The target is an RNA 2',3'-cyclic phosphodiesterase from Fulvivirga. The site on its surface combines hydrophobic patches, several histidines and loops rich in lysine and arginine.

Target sequence: MKDLDLYFIAIIPPNPIKEVAQQWKEYFSEKYNSKAALKSPPHITLHMPFKWKEEKENRIFEALEKTASSSYTFDLVMNGFGAFEPRVIYMALNKPEGLSLLYKHLATVMKKELNIFNSDYKNRGYHPHLTVAFRDLKKAKFAEAWSEFQEKEYEANFKVHHFHLLKHNGKNWENYKAFELIQ

The starting minibinder, 69 residues long: MKKTLKDFLSKEEIKFFKRIAKYFDLDQEKVEKAAVKFFSLNKSIGLWTFLEHYLPSDEEDLKEFYKDF

Computed backbone of the complex, before any changes:
């Protein structure tokens, strides 16, 4: 059997937003006993997970450098919290044109260069968000947590300068390599 | 009558879902049941959001997900 590693591609927000998001993930672990979100750094997914041969990682790097070198920076706004019933609570954010363009361009390059599919080339169904609790958040705990978070305020913005390739180490997702957008 | 993927996804989206499930060697019957339950609860959500929260799942995570439905 060939050795295949597991990757995905995401925006990782800068501090202090990254620190705040990490603190909410830990809060859900402590107060609501939901730990699944701790297996990854705070992130906003651009491309769903895919398997690839580690020995050929340079082809991923080349595709991502091609994507980044033709994609401009953009502002991203975070505003409050959202939920997907029955188990997901997330930090909500907007979808500016720059994010939509990056998502589509990345999907096109990954398909063309690596024959790797993303779920929606036309941005249909793409709903960017930063998950702070999911899957192991029990239904009763979700109801309690959502009553706390539904009206909770959080406002932040940042300029997206780069995106990241994440790599699974068998237990957790690691921030593996950054790719710089153009100004 | 029990709901299926057709009640929530277009024909193209169902084809894509099945390709992705096969690509990650997921149990097709189990993952379709989970998706149908998810879409029943989250009417404004697209296929990508379900896949993001399910992938990469191990079987223990999937069993836990099913217990609440």
């Amino acid at each position: 059997m060939k050795d295949l590693d597991l990757y995905f591609i995401a925006i990782i927000p800068p501090n202090p937003i990254k620190e705040v998001a990490q603190q909410w993930k830990e809060y859900f672990s402590e107060k609501y006993n939901s730990k699944a979100a701790l297996k990854s750094p705070p992130h906003i997914t651009l491309h769903m997970p895919f398997k690839w041969k580690e020995e050929k990682e340079n082809r991923i790097f080349e595709a991502l450098e091609k994507t980044a070198s033709s994609s401009y920076t953009f502002d991203l706004v975070m505003n409050g919290f959202g939920a997907f019933e029955p188990r997901v609570i997330y930090m909500a954010l907007n979808k500016p044109e720059g994010l939509s363009l990056l998502y589509k361009h990345l999907a096109t390059v990954m398909k063309k260069e690596l024959n790797i599919f993303n779920s929606d080339y036309k941005n249909r169904g793409y709903h960017p968000h930063l998950t702070v609790a999911f899957r192991d958040l029990k239904k009763a705990k979700f109801a309690e947590a959502w009553s706390e978070f539904q009206e909770k305020e959080y406002e932040a913005n940042f300029k997206v300068h780069h995106f990241h390739l994440l790599k699974h180490n068998g237990k957790n997702w690691e921030n593996y390599k950054a790719f710089e957008l153009i100004q | 009558m029990k709901k299926t993927l057709k009640d929530f996804l277009s024909k193209e989206e169902i084809k894509f879902f099945k390709r992705i499930a096969k690509y990650f060697d997921l149990d097709q019957e189990k993952v379709e049941k989970a998706a149908v339950k998810f879409f029943s609860l989250n009417k404004s959500i697209g296929l990508w959001t379900f896949l993001e929260h399910y992938l990469p799942s191990d079987e223990e995570d999937l069993k836990e997900f099913y217990k609440d439905f």

Every structure and outcome here is computed rather than measured.

At the start, binder helix 1 lies against target Phe117 and Lys51, and helix 2 meets target Phe84 to Pro86. Helix 3 reaches target Thr45 and His129, while helix 4 pairs acidic side chains with target Arg87, Arg135 and Lys138. Each candidate is compared with the working design, the best so far.

Honestly, the Asn42→Ala + Asp61→Asn candidate looks like a step backward in the prediction. Binder Asn42 hydrogen-bonds to the backbone of target Glu85, and binder Asp61 forms a salt bridge with target Arg135. The changes remove the amide from one and the charge from the other. Either could matter, but the candidate cannot be placed reliably on the target.

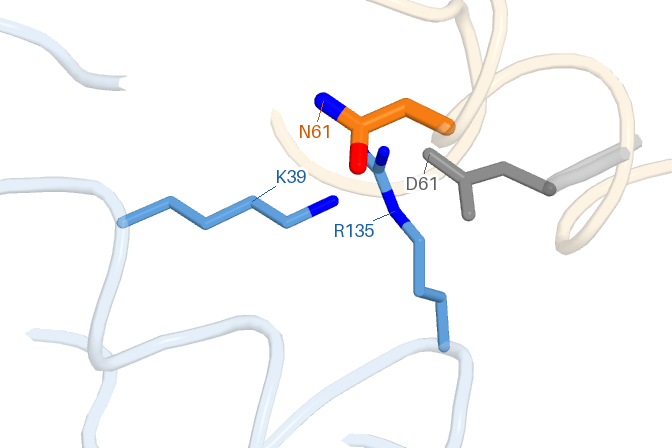
Asp61→Asn overlaid on the earlier pose near target Lys39 and Arg135, with the old side chain gray, the new one orange and target residues blue. Here and below, any dashes link polar atoms that lie close in one sampled model; some don't hold up in repeat predictions, and the text doesn't count them.

The predicted outcome of His53→Phe + Asp61→Ile is no real change in binding. Phenylalanine still touches target Phe84 and Val88, but lacks histidine's hydrogen bond to target His129 and its contacts with Thr131 and Phe134. Isoleucine gives up the salt bridge and rests against target Ala36 and Arg135, which may compensate.

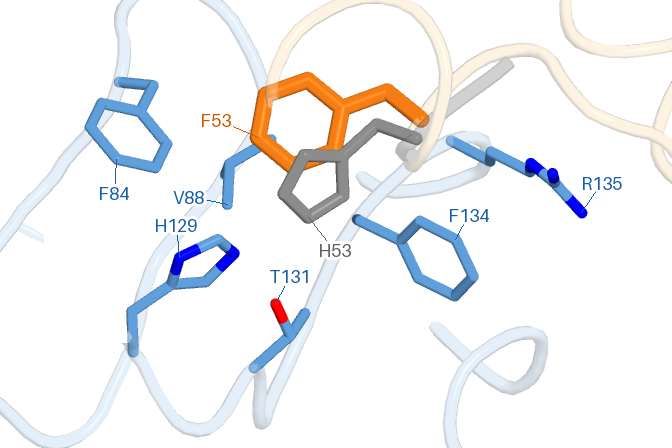
His53→Phe among target Phe84, Val88, His129 and Phe134.

In this model, Trp48→Leu + Asp61→Tyr leaves the binder no better or worse at binding. The smaller leucine in helix 3 lets go of target Thr45, His47 and Met48 and picks up Tyr103. Tyrosine spreads over target Ala36, Arg135 and Asp136, perhaps offsetting the lost charge.

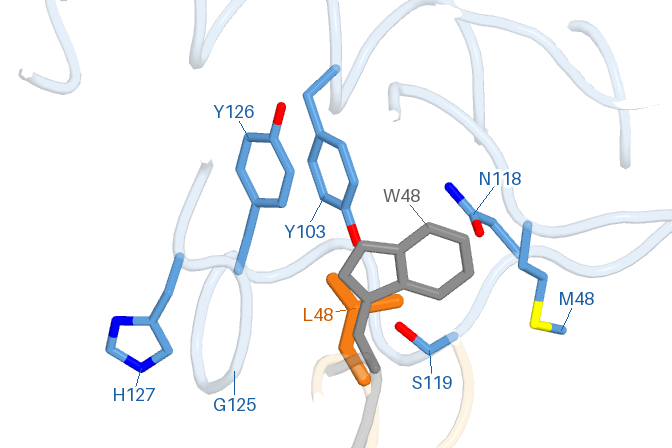
Trp48→Leu near target Met48, Tyr103, Ser119 and Tyr126.

When you put Asn42→Leu + Phe65→Tyr into the binder, predicted affinity falls sharply. Leucine cannot reproduce asparagine's hydrogen bond to target Glu85, and tyrosine adds a hydroxyl to a helix 4 ring that only grazes target Arg87. With no trustworthy pose for this candidate, the cause stays uncertain.

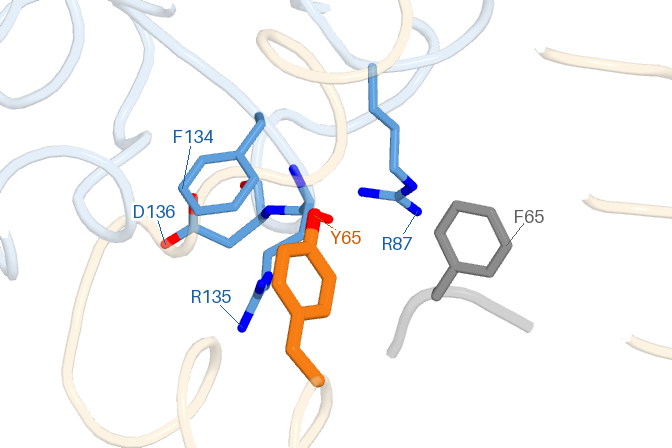
Phe65→Tyr overlaid on the earlier pose near target Arg87 and Arg135.

Trp48→Ser + Phe65→Val is predicted to improve binding greatly. Serine gives up tryptophan's broad contacts and merely brushes the target around Ser119, while valine settles against target Arg135. Elsewhere, binder Ser57 gains a hydrogen bond to target His168, and binder Glu64 meets target Arg135. Less bulk may let the binder seat better, though the earlier candidate with Leu48 brings no gain and neither change is tested alone. Both enter the working design.

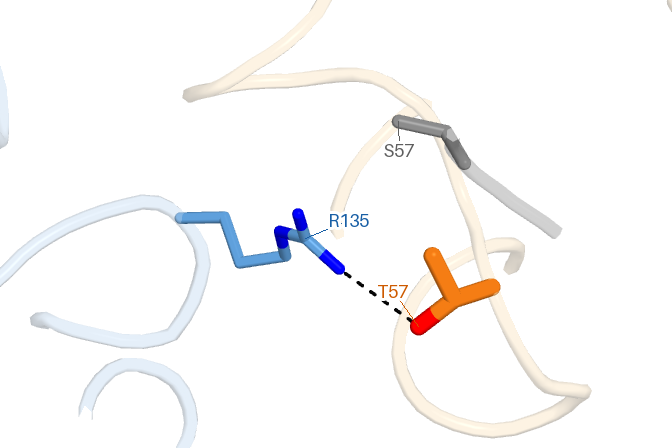
For comparison, Ser57→Thr beside target Arg135.

Also built on the starting design, Leu41→Ile + Ser57→Thr is expected to bind about as readily as that design. At binder position 41 in helix 2, contact with target Glu85 and Pro86 dwindles to a light touch on Glu85. Threonine gains a hydrogen bond to target Arg135 and the pose shifts, so gains and losses may cancel. Neither change is kept, and the next candidate builds on Ser48 and Val65.

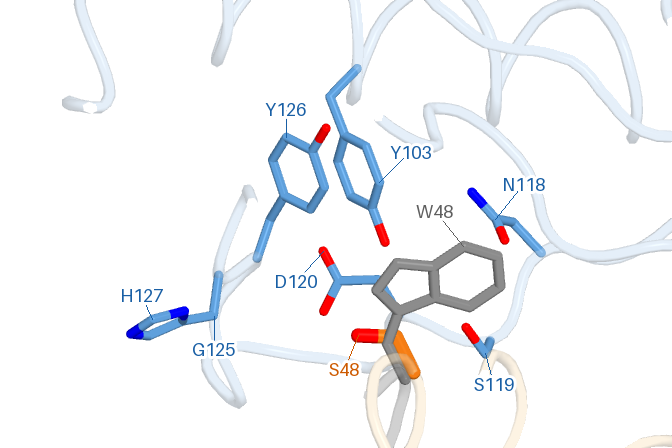
Trp48→Ser near target Tyr103, Ser119, Asp120 and Gly125.

Glu13→Pro + Asp58→Gln looks like a big step backward in the prediction. Two salt bridges disappear: binder Glu13 with target Arg124, and binder Asp58 with target Lys39. Glutamine only skims the target around His168. Proline makes no lasting contact and may also disturb helix 1.

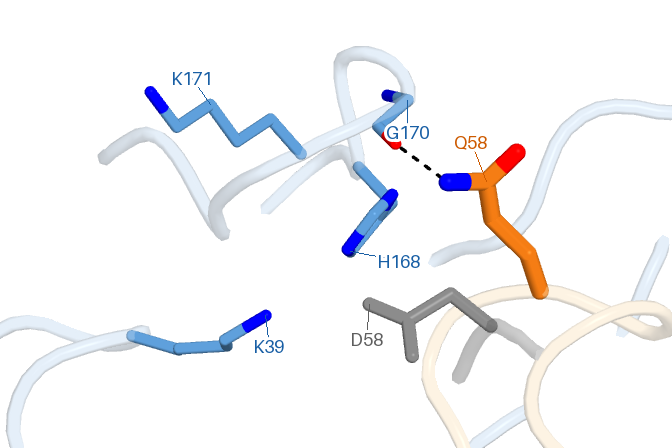
Asp58→Gln near target Lys39, His168, Gly170 and Lys171.

The computed outcome of Arg19→Ala + Asp61→Glu is a large loss of binding. Alanine removes a faint contact between helix 1 and target Phe117. In the working design, binder Asp61 now bridges both target Lys39 and Arg135, whereas glutamate holds only Arg135. The charge is the same, so the extra length may fit poorly.

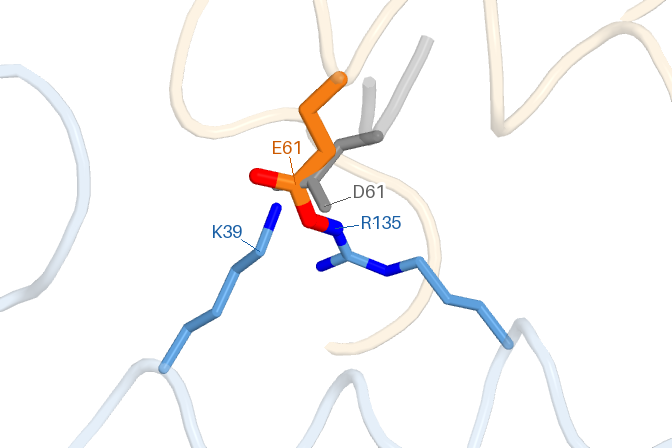
Asp61→Glu beside target Lys39 and Arg135.

In this model, Ile45→Val + Asp61→Ile leaves the binder worse at binding. Valine preserves the binder loop's contacts with target Phe84 and His127, but isoleucine at 61 forfeits both salt bridges. An earlier candidate tolerates Ile61, so aspartate may matter more now that it also reaches target Lys39.

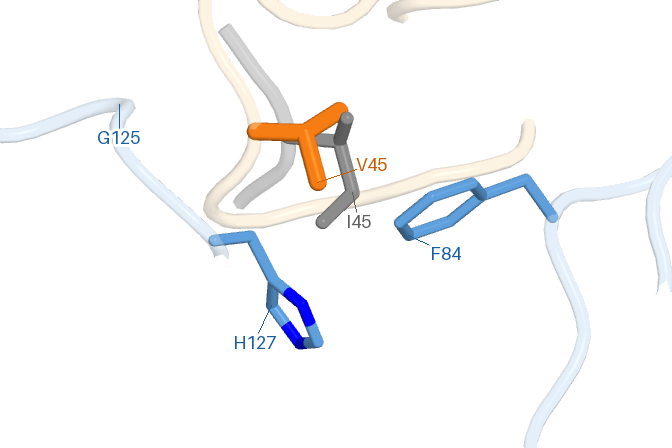
Ile45→Val near target Phe84, Gly125 and His127.

With Phe8→Leu + Ser10→Thr in the binder, predicted affinity rises. Both sit in the loop before helix 1. Position 8 keeps its backbone hydrogen bond to target Arg124, and threonine just reaches target Asn123, which hardly explains the gain. A subtle reseating might: binder Lys37, Tyr54 and Asp58 now touch target Pro86, Arg87 and His168, respectively, although binder Asp68 loses its salt bridge to Arg87. Both changes join the working design.

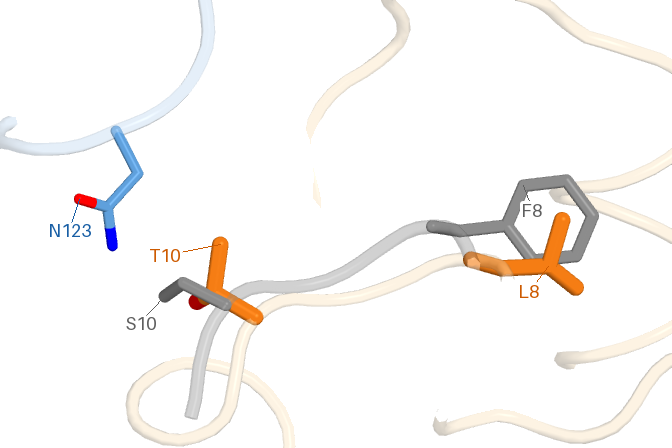
Phe8→Leu + Ser10→Thr with target Asn123.

His53→Val + Pro56→Lys is expected to impair binding severely. Binder His53 nestles among target Phe84, Val88, His129, Thr131 and Phe134, and valine retains only Phe134. The new loop lysine hydrogen-bonds to target His43 and Thr45, while binder Glu52 loses its own bond to Thr45. Since the Phe53 candidate holds steady, a ring may be what position 53 needs, though the intruding lysine could also be responsible.

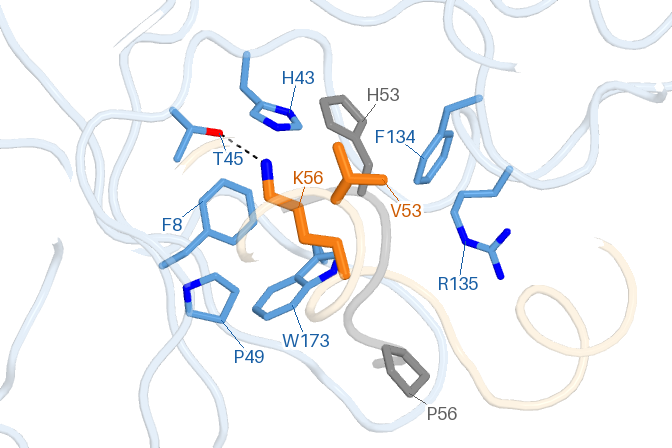
His53→Val + Pro56→Lys near target Phe8, His43, Thr45, Pro49 and Phe134.

Given Glu52→Asp + Ser57→Asp, the modelled binder engages the target far less readily. The shorter Asp52 still bonds to target Thr45 but no longer to His129. Binder Asp57 keeps serine's contacts with target His168 and Trp173 and adds a salt bridge to Arg135. Meanwhile, helix 4 loses contacts with target Arg135 and Lys39, so the new acid may compete with existing ones.

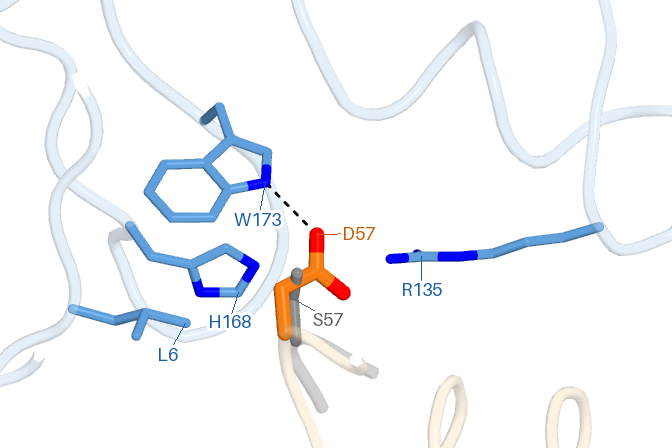
Ser57→Asp near target Arg135, His168 and Trp173.

Honestly, Ala34→Val + Leu41→Tyr looks like a setback in the prediction. Both lie in helix 2, where position 34 makes no lasting target contact either way. Tyrosine keeps target Glu85 but loses Pro86, and neighboring binder Asn42 stops nestling against Glu85. The larger ring may suit this loop poorly, despite new backbone bonds elsewhere to target Arg124.

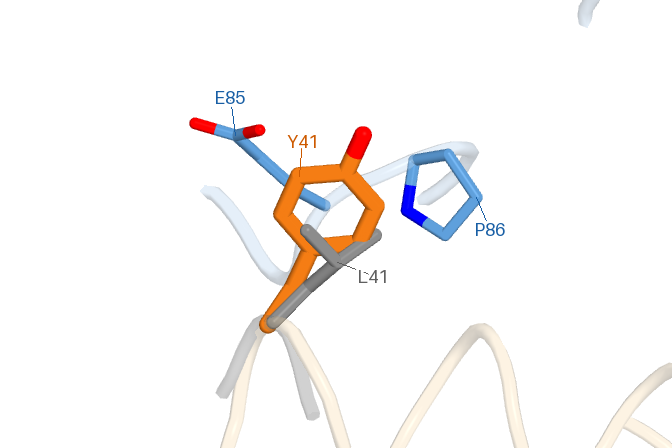
Leu41→Tyr beside target Glu85 and Pro86.

The predicted outcome of Ile20→Val + Asp61→Glu is a steep loss of binding. Valine maintains helix 1's contact with target Met48. Glutamate bridges target Arg135 but touches Lys39 without a salt bridge, again suggesting that length matters.

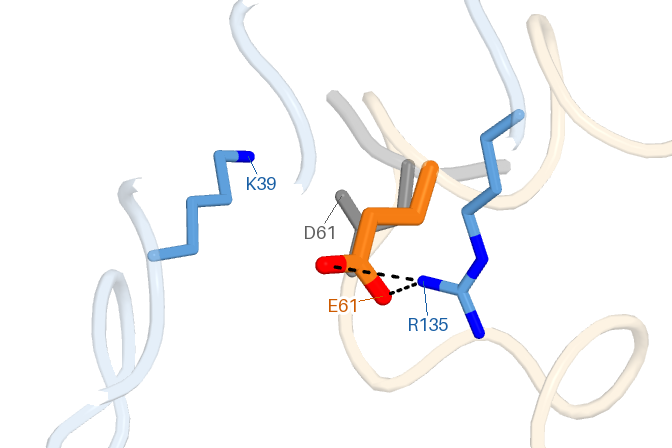
Asp61→Glu with target Lys39 and Arg135.

In this model, Leu8→Phe + Ser57→Asp leaves the binder much worse at binding. Position 8 keeps its backbone bond, but the contacts with target Pro86, Arg87 and His168 that arrive with Phe8→Leu + Ser10→Thr vanish. Binder Asp57 again bridges target Arg135, a reminder that an extra salt bridge need not improve a design.

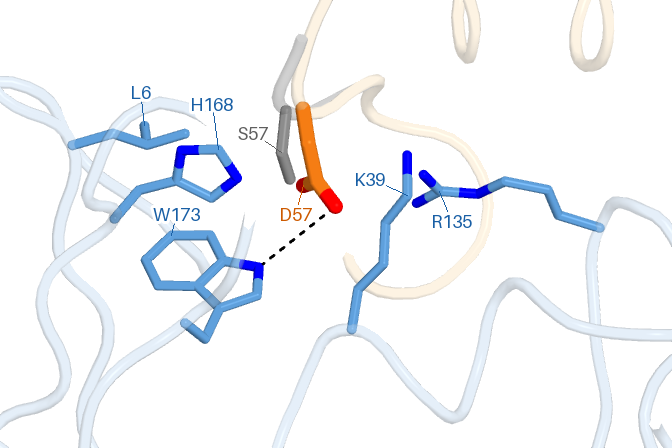
Ser57→Asp among target Lys39, Arg135, His168 and Trp173.

When you put Leu8→Phe + Asp61→Glu into the binder, computed affinity drops sharply. This time glutamate keeps both salt bridges, so its contacts don't explain the result. Binder positions 8 and 13 both lose hold of target Arg124, which may contribute.

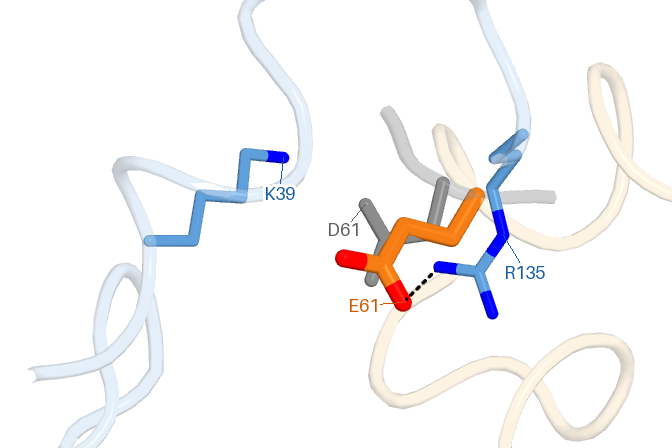
Asp61→Glu near target Lys39 and Arg135.

The best design carries Phe8→Leu + Ser10→Thr + Trp48→Ser + Phe65→Val. It has a confidently modelled interface and is predicted to bind far better than the start.

Final sequence: MKKTLKDLLTKEEIKFFKRIAKYFDLDQEKVEKAAVKFFSLNKSIGLSTFLEHYLPSDEEDLKEVYKDF

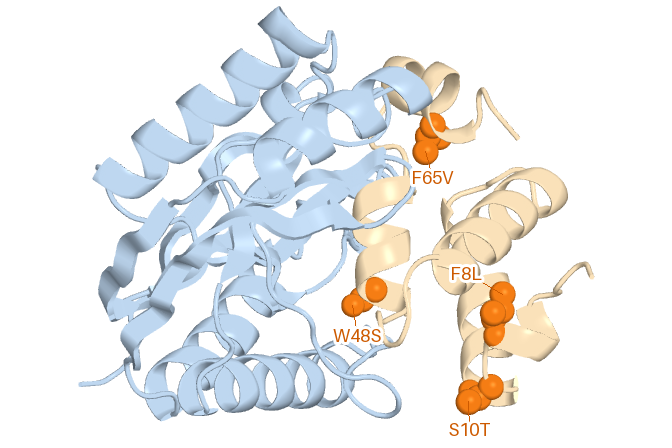
The final complex, with the target pale blue, the binder pale orange and the changed side chains as orange spheres.

The predictions favor a binder with a ring at position 53 against target Phe84 and Val88, and a glutamate at 52 long enough to reach target Thr45 and His129. Binder Leu41 and Asn42 suit the target's Glu85 loop, while hydrophobic Phe16 and Ile20 cover target Met48. Acids meet the basic loops: binder Glu13 pairs with target Arg124, binder Asp58 with target Lys39, and binder Asp61 with both Lys39 and Arg135.

The predictions also prefer the smaller Ser48 with Val65, and Leu8 with Thr10. They argue against glutamate at binder position 61, aspartate at 57, a bulky ring at 41, and losing the amide at 42. Because every change comes paired with another, each single-position preference remains an inference.